The target is an ABM domain-containing protein from Mycobacteriaceae.

Target sequence: MTVTVILELRFKPDEVAAGRELMGRALQDTRAFDGNVRTDVLVDEDDEAHWLVYEIWETVEHDQAYRAFRAGEGKLTQLPPLLAAPPVKTRYVTSDI

Starting nanobody, numbered sequentially rather than by an antibody scheme: QVQLVESGGGMVQPGGSLRLSCAASGFTMIFYGMSWVRRAPGKGPEWVSYIRNFGSEKIYADSVKGRFTISRDNAKNTLYLQMNSLKPEDTALYYCARVPIGARFEADYWGQGTQVTVSS

Here is the predicted structure of the unmutated complex.
Amino acid sequence: MTVTVILELRFKPDEVAAGRELMGRALQDTRAFDGNVRTDVLVDEDDEAHWLVYEIWETVEHDQAYRAFRAGEGKLTQLPPLLAAPPVKTRYVTSDI
Amino acid sequence: QVQLVESGGGMVQPGGSLRLSCAASGFTMIFYGMSWVRRAPGKGPEWVSYIRNFGSEKIYADSVKGRFTISRDNAKNTLYLQMNSLKPEDTALYYCARVPIGARFEADYWGQGTQVTVSS
């Protein structure tokens, strides 16, 4: 059963360009990671520093393995200094509505 | 430090079977695809097989399809290659390799290899 993850990022206004470069490289790995069905970056049309990273994973276990990778061996140590606030990650399941 | 240690090689007659094992340490195996590469006497490396992180995709070189089966046990950090219907041309040093994220045929680390010899 697929799961959806939304990662909200709020960049410092003067770090958006650095954020684009860093996340562009990082998301290549995300899209190539086993179980990633898709990953899109949605940019707030009224605030270029406010992004949602929209991810679909084949299973909860695939998402969990990817998060463990980013918590350890694949940690993005250059990302926190670019952010104005901590990232917010929320996992969703698809409703049958 | 990444280490890959292959075992299970040996001498067998044509038509025989062997099961190779690869013990991985220094990294978490489920984060990566894994592969087997072999090197026959006097030849360069030949990619043999690939298995994705969770095993959802397995790819084989045409020369081994239907005879070899790649598998992994992520809880034990171990990769396997079941080799059936072995032929003299399968004689080679077999290497376990870690595949970089996003690749299928590349390797960033490999072990010292285990020798497989198929002869009468």
């Amino acid at each position: 059963m697929t799961v959806t993850v939304i990662l909200e990022l709020r960049f410092k206004p003067d770090e958006v360009a650095a954020g684009r470069e860093l996340m562009g490289r990082a998301l290549q790995d995300t899209r190539a990671f086993d179980g990633n069905v898709r990953t899109d970056v949605l940019v707030d049309e009224d605030d270029e520093a406010h992004w949602l990273v929209y991810e679909i994973w084949e299973t909860v276990e695939h998402d969990q393995a990817y998060r463990a990778f980013r918590a350890g061996e694949g940690k993005l140590t250059q990302l926190p200094p670019l952010l104005a606030a901590p990232p917010v990650k929320t996992r969703y399941v698809t409703s049958d509505i | 430090q990444v280490q890959l240690v292959e075992s299970g090689g040996g001498m067998v007659q044509p038509g025989g079977s062997l099961r190779l094992s690869c013990a991985a340490s220094g990294f978490t195996m489920i984060f990566y695809g894994m592969s087997w590469v072999r090197r026959a006497p006097g030849k360069g490396p030949e990619w043999v097989s690939y298995i994705r992180n969770f095993g959802s995709e397995k790819i084989y070189a045409d020369s081994v399809k239907g005879r070899f089966t790649i598998s992994r046990d992520n809880a034990k950090n171990t990769l396997y290659l079941q080799m059936n219907s072995l032929k003299p041309e399968d004689t080679a040093l077999y290497y376990c390799a870690r595949v970089p994220i996003g690749a299928r045929f590349e390797a960033d680390y490999w072990g010292q290899g285990t020798q497989v010899t198929v002869s009468s």

All structures and binding effects described here are predicted by computation, and none has been measured.

## Mutant 1: S56->R

What happens when the binder's CDR2 loop takes the swap S56->R? It is predicted to weaken binding, so the starting design remains the template, the best design so far and the basis for the next mutant. S56 only grazes target D34. Arginine might seem a natural partner for that acid, but the mutant cannot be placed reliably on the target, leaving no evidence of a salt bridge.

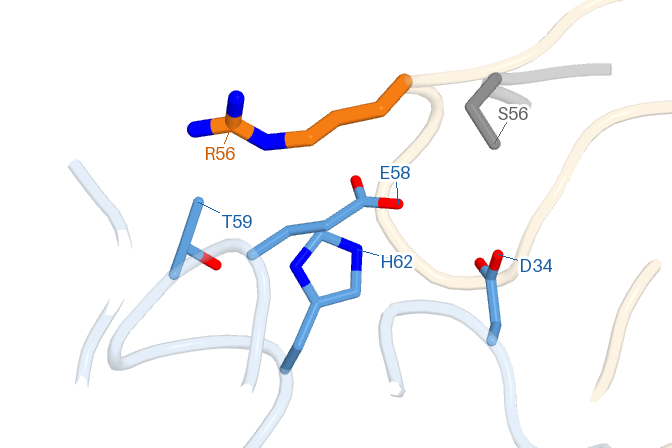
S56->R near target D34, E58, T59 and H62, with the old side chain in gray, the new one in orange and target residues in blue. In every panel, a dashed line is a polar contact in that particular model; some don't hold up in repeat predictions, and the text doesn't count them.

## Mutant 2: N53->V

How does N53->V fare in the same loop? It comes out behind in the prediction. Binder N53 rests against target D34 and hydrogen-bonds to it through its own backbone, while the valine mutant has no dependable bound structure. A branched, nonpolar side chain may be a poor neighbor for the acid.

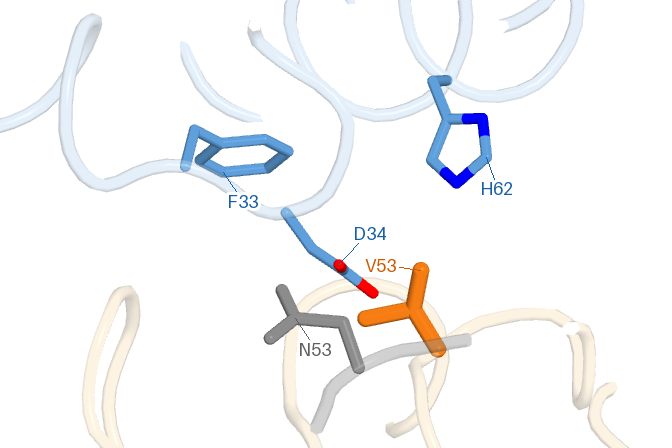
N53->V beside target F33, D34 and H62.

## Mutant 3: S56->F

Does an aromatic ring, introduced by S56->F, suit CDR2? The swap is predicted to be harmful. Serine's light touch on target D34 gives way to an uncertain binding arrangement. Since arginine also falls behind here, size or the loss of the hydroxyl could be responsible.

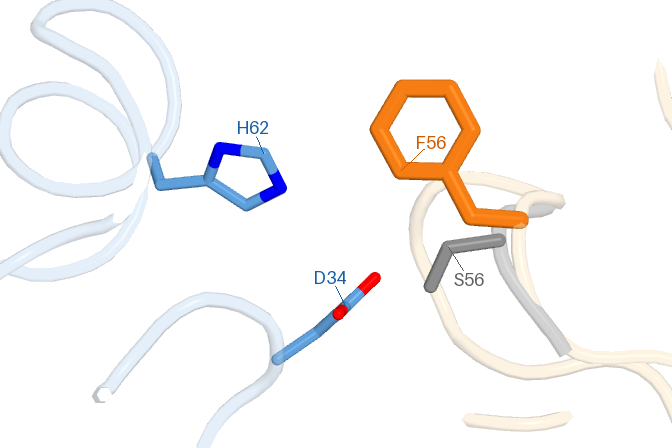
S56->F overlaid on the template's pose, near target D34 and H62.

## Mutant 4: F54->R

What does trading a CDR2 ring for a positive charge, F54->R, do? Binding is predicted to weaken. Binder F54 lies against target D34 and the helix residues E61, H62 and A65, and its backbone hydrogen-bonds to D34. Despite the nearby acids, the arginine mutant finds no convincing fit, which suggests that this patch prefers a flat, nonpolar face.

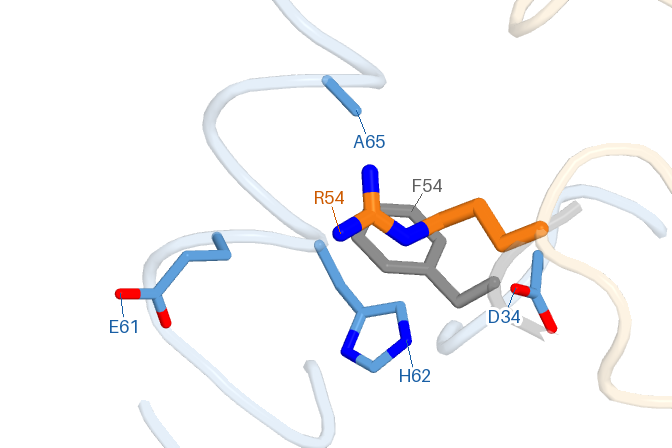
F54->R among target D34, E61, H62 and A65.

## Mutant 5: S56->H/I101->W

What if CDR2 and CDR3 change together, as S56->H/I101->W? The pair comes out behind the template in the prediction. Binder S56 brushes target D34, and I101 nestles against target D29, A32, F33 and F69. The mutant's contacts are uncertain. Tryptophan may be too bulky for isoleucine's place, but histidine also removes the serine, so neither swap can be blamed alone.

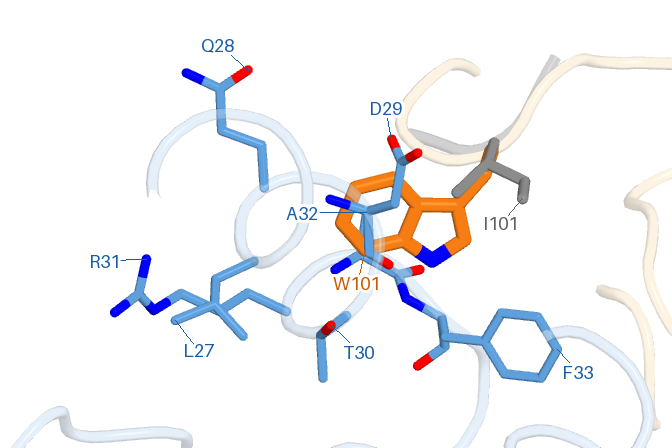
I101->W overlaid on the template's pose, with target residues including D29, A32 and F33.

## Mutant 6: G55->K

How does CDR2 respond to G55->K? This swap is predicted to be harmful. Binder G55 makes only marginal contact with target D34, and no trustworthy complex emerges with lysine. The contacts explain little, though glycine allows backbone angles that other residues resist, and the loop may need that freedom.

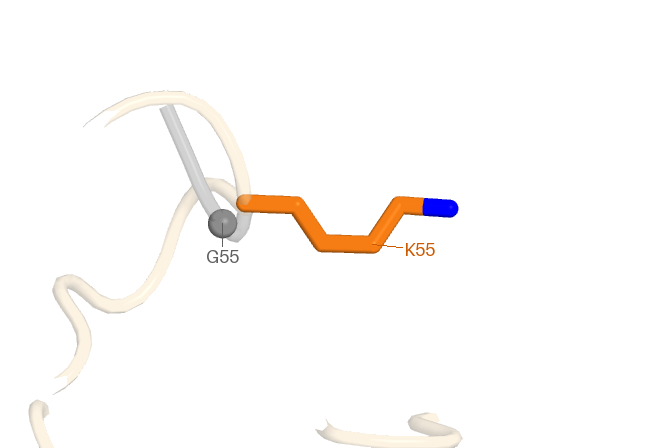
G55->K overlaid on the template's pose, with no target residue close enough to draw.

## Mutant 7: F54->E

Would a negative charge in CDR2 serve, through F54->E? The mutant is predicted to bind more weakly, and its placement is unresolved. Glutamate removes the ring that covers target H62 and A65, and it could repel target D34 and E61. Because the opposite charge also loses, the missing ring is the simpler explanation.

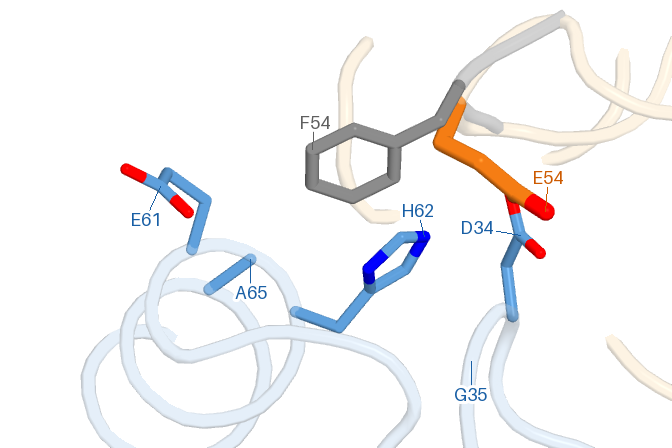
F54->E overlaid on the template's pose, near target D34, E61, H62 and A65.

## Mutant 8: F54->S

And what of a small, neutral replacement, F54->S? It too trails in the prediction, without a well-defined complex. Serine is probably too short to span target D34, E61, H62 and A65 as phenylalanine does. Positive, negative and neutral polar residues all lose here, pointing to a need for broad hydrophobic contact.

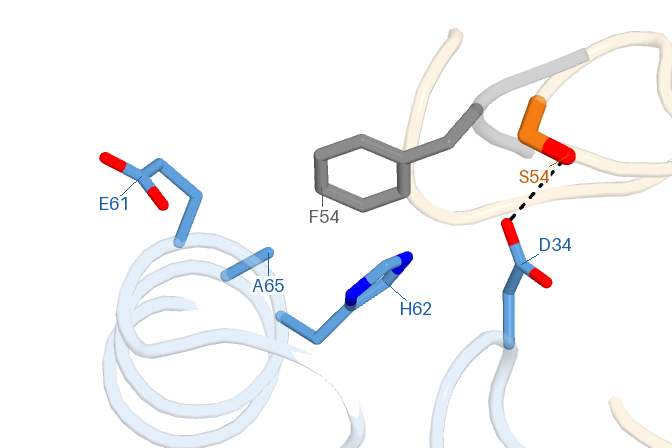
F54->S facing target D34, E61, H62 and A65.

## Mutant 9: S56->A

Does a change as small as S56->A in CDR2 register? Yes, it is predicted to weaken binding. Serine's faint contact with target D34 hardly accounts for this, and the mutant offers no reliable contacts to compare. Bulk alone cannot explain the losses at this position, however. Every replacement removes the hydroxyl, which may support the loop or its approach to the acid.

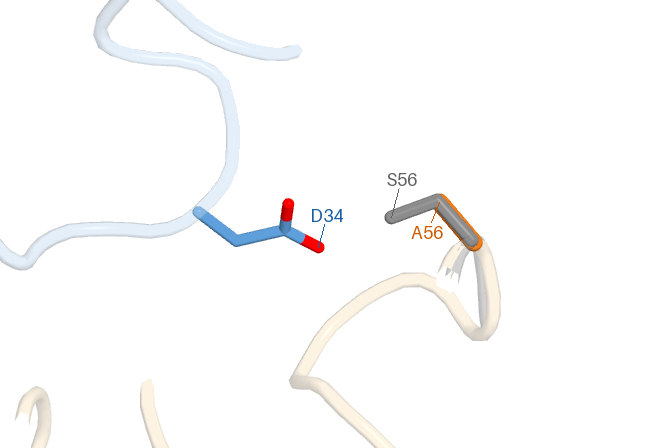
S56->A overlaid on the template's pose, beside target D34.

## Mutant 10: F31->Y/I101->P

What comes of F31->Y/I101->P, which alters CDR1 and CDR3? Together the swaps are predicted to be harmful. Binder F31 sits against target F33, A65, A68, F69 and E73, and binder I101 shares the target's two rings. The mutant has no clear docking position. Tyrosine may bring a hydroxyl into nonpolar surroundings, or proline may distort CDR3, but their effects cannot be separated.

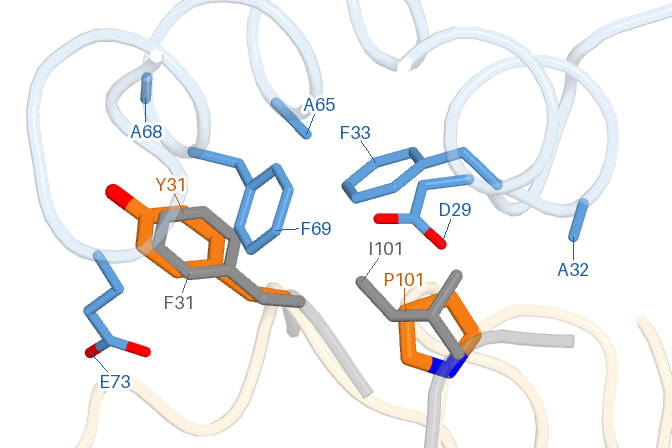
F31->Y/I101->P with target D29, A32, F33, A65, A68, F69 and E73.

## Mutant 11: F105->R

What follows when a CDR3 ring becomes a charge, with F105->R? The swap is predicted to strengthen binding, and this mutant becomes the template. Neither residue keeps a steady contact with the target, so the effect is probably indirect, perhaps through the way the loops sit.

Elsewhere, binder Y32 gains a hydrogen bond to target E73, binder N53 gains one to the backbone of target D34, and the backbone of binder G55 also bonds to D34. In exchange, binder F31, F54 and I101 lose their packing against target F33, E61 and F69, respectively.

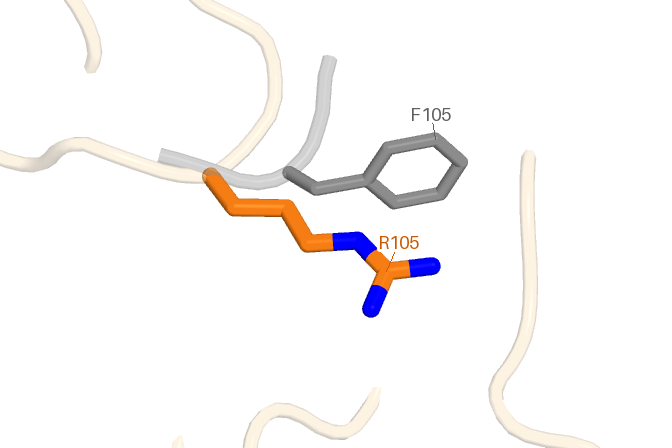
F105->R, with no target residue near enough to be shown.

## Mutant 12: N53->Q

How does lengthening a CDR2 side chain by N53->Q turn out? It comes out ahead in the prediction and joins R105 in the template. Glutamine still leans on target D34 but gives up asparagine's hydrogen bond to that residue's backbone. A backbone hydrogen bond from binder S56 to D34 also goes, while binder I101 regains target F69.

Unlike valine, tried on the earlier template, glutamine keeps a polar amide. That may suit the acid while letting the hydrophobic contacts settle more closely.

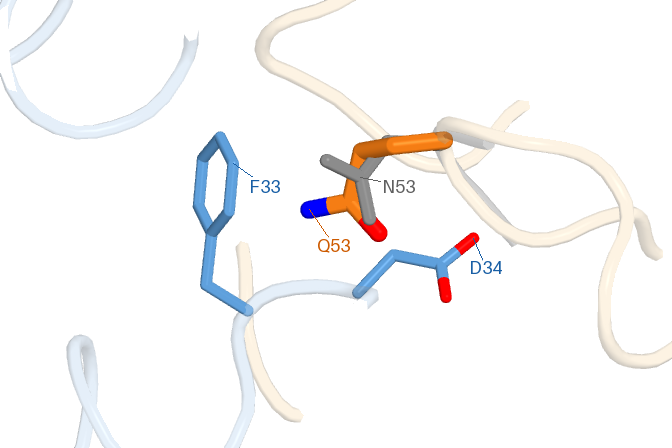
N53->Q next to target F33 and D34.

## Mutant 13: F31->V

What is the effect of a smaller hydrophobic residue in CDR1, F31->V? It is predicted to weaken binding greatly. In the template, binder F31 presses against target A68, F69 and E73, whereas the valine mutant yields no credible bound arrangement. Being nonpolar is apparently not enough, and the ring's reach and area probably matter.

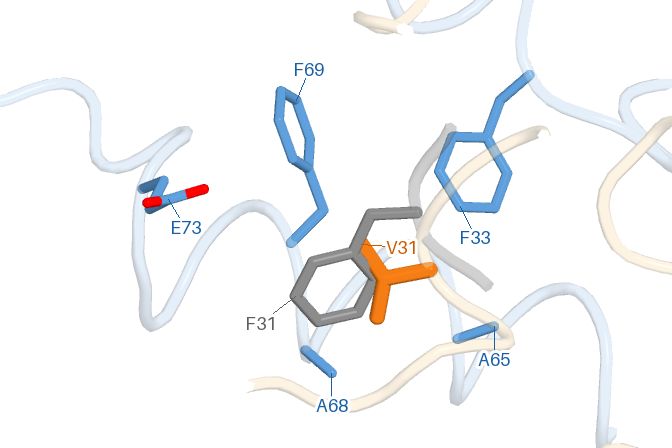
F31->V among target F33, A65, A68, F69 and E73.

## Mutant 14: R52->K

Does the kind of positive charge in CDR2 matter, as in R52->K? The swap is predicted to be harmless, with no clear gain, so the template keeps arginine. Binder R52 lies against target D34, forms a salt bridge with it and hydrogen-bonds to the backbone of target A32. Lysine retains only the packing against D34, suggesting that those polar bonds are dispensable when a long, positive side chain remains.

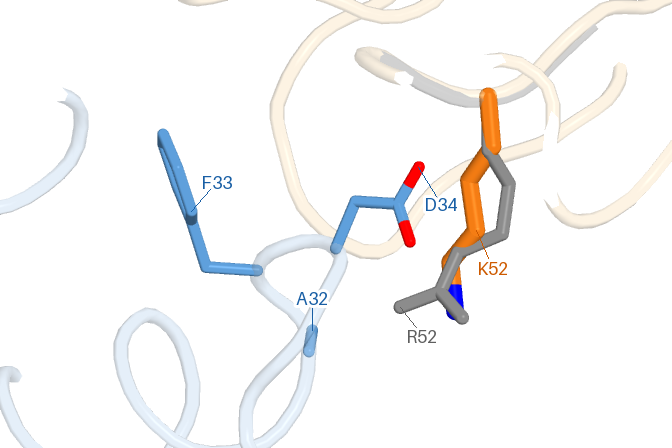
R52->K alongside target A32, F33 and D34.

## Mutant 15: Y32->K

How does a lysine in CDR1 do, by way of Y32->K? The prediction puts it behind, and the template stands. Binder Y32 hydrogen-bonds to target E73, but lysine makes no lasting contact with the target despite its complementary charge. Tyrosine's rigid ring probably holds its hydroxyl in position in a way that a flexible chain cannot match.

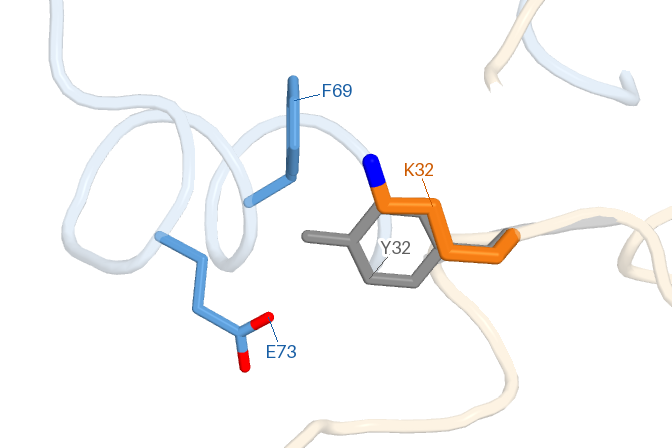
Y32->K near target F69 and E73.

## Mutant 16: F27->L/K58->I

What results from F27->L/K58->I, in CDR1 and CDR2? The pair is predicted to be helpful, and both swaps are kept. Binder position 27 only skims target E73 before and after, and position 58 has no stable target contact with either residue. The visible gain is at binder Y32, which now settles against target F69 and E73. A subtle reshaping of the loops could explain this, but neither swap can be credited alone.

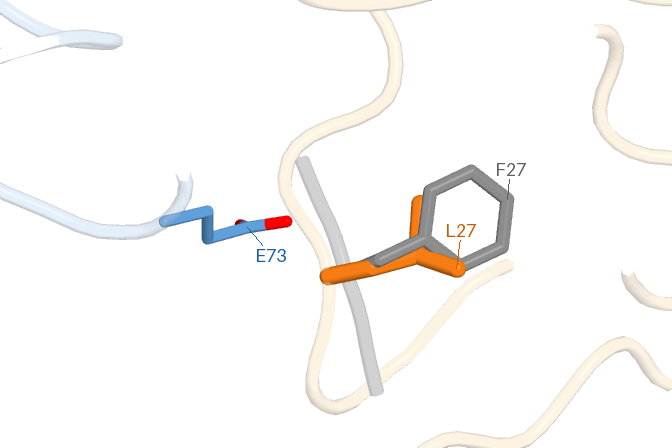
F27->L close to target E73.

## The final design

The best design overall carries F27->L/N53->Q/K58->I/F105->R. It comes out far ahead of the start in the prediction, with moderate confidence in its modelled interface.

Final sequence: QVQLVESGGGMVQPGGSLRLSCAASGLTMIFYGMSWVRRAPGKGPEWVSYIRQFGSEIIYADSVKGRFTISRDNAKNTLYLQMNSLKPEDTALYYCARVPIGARREADYWGQGTQVTVSS

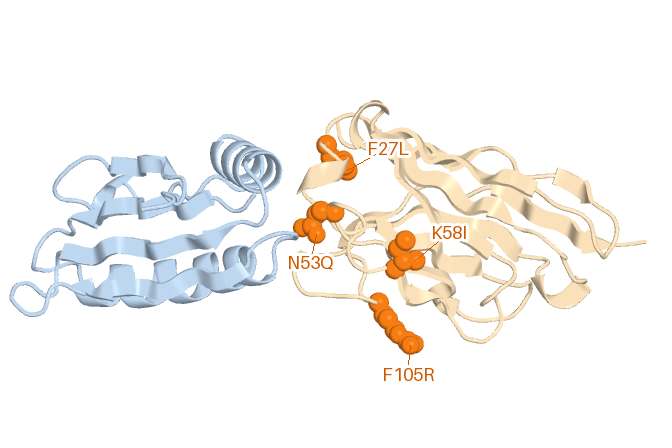
The whole final complex, with the target in pale blue, the binder in pale orange and the side chains that differ from the start as orange spheres.

The predictions favor hydrophobic contact with the target's helices, flanked by polar contacts to its acidic loop residues D34 and E73. Phenylalanine is preferred at binder position 31, against target A68, F69 and E73, and at position 54, against target D34, E61, H62 and A65. Binder I101 covers target D29, A32, F33 and F69, although its replacements appear only in paired swaps.

Target E73 takes hydrogen bonds from binder T28, which is never varied, and Y32, which does better than lysine. Around target D34, the favored binder has arginine or lysine at 52, glutamine at 53, glycine at 55 and serine at 56, which hydrogen-bonds to the acid in the final model. Positions with little direct contact, such as binder 105 and the pair 27 and 58, offer room for predicted gains.

The predictions argue against shrinking the binder's rings at 31 and 54, putting valine at 53 or replacing G55 or S56. They also discourage adding a positive charge merely because a target acid is nearby, since that comes out behind at binder positions 32, 54, 55 and 56.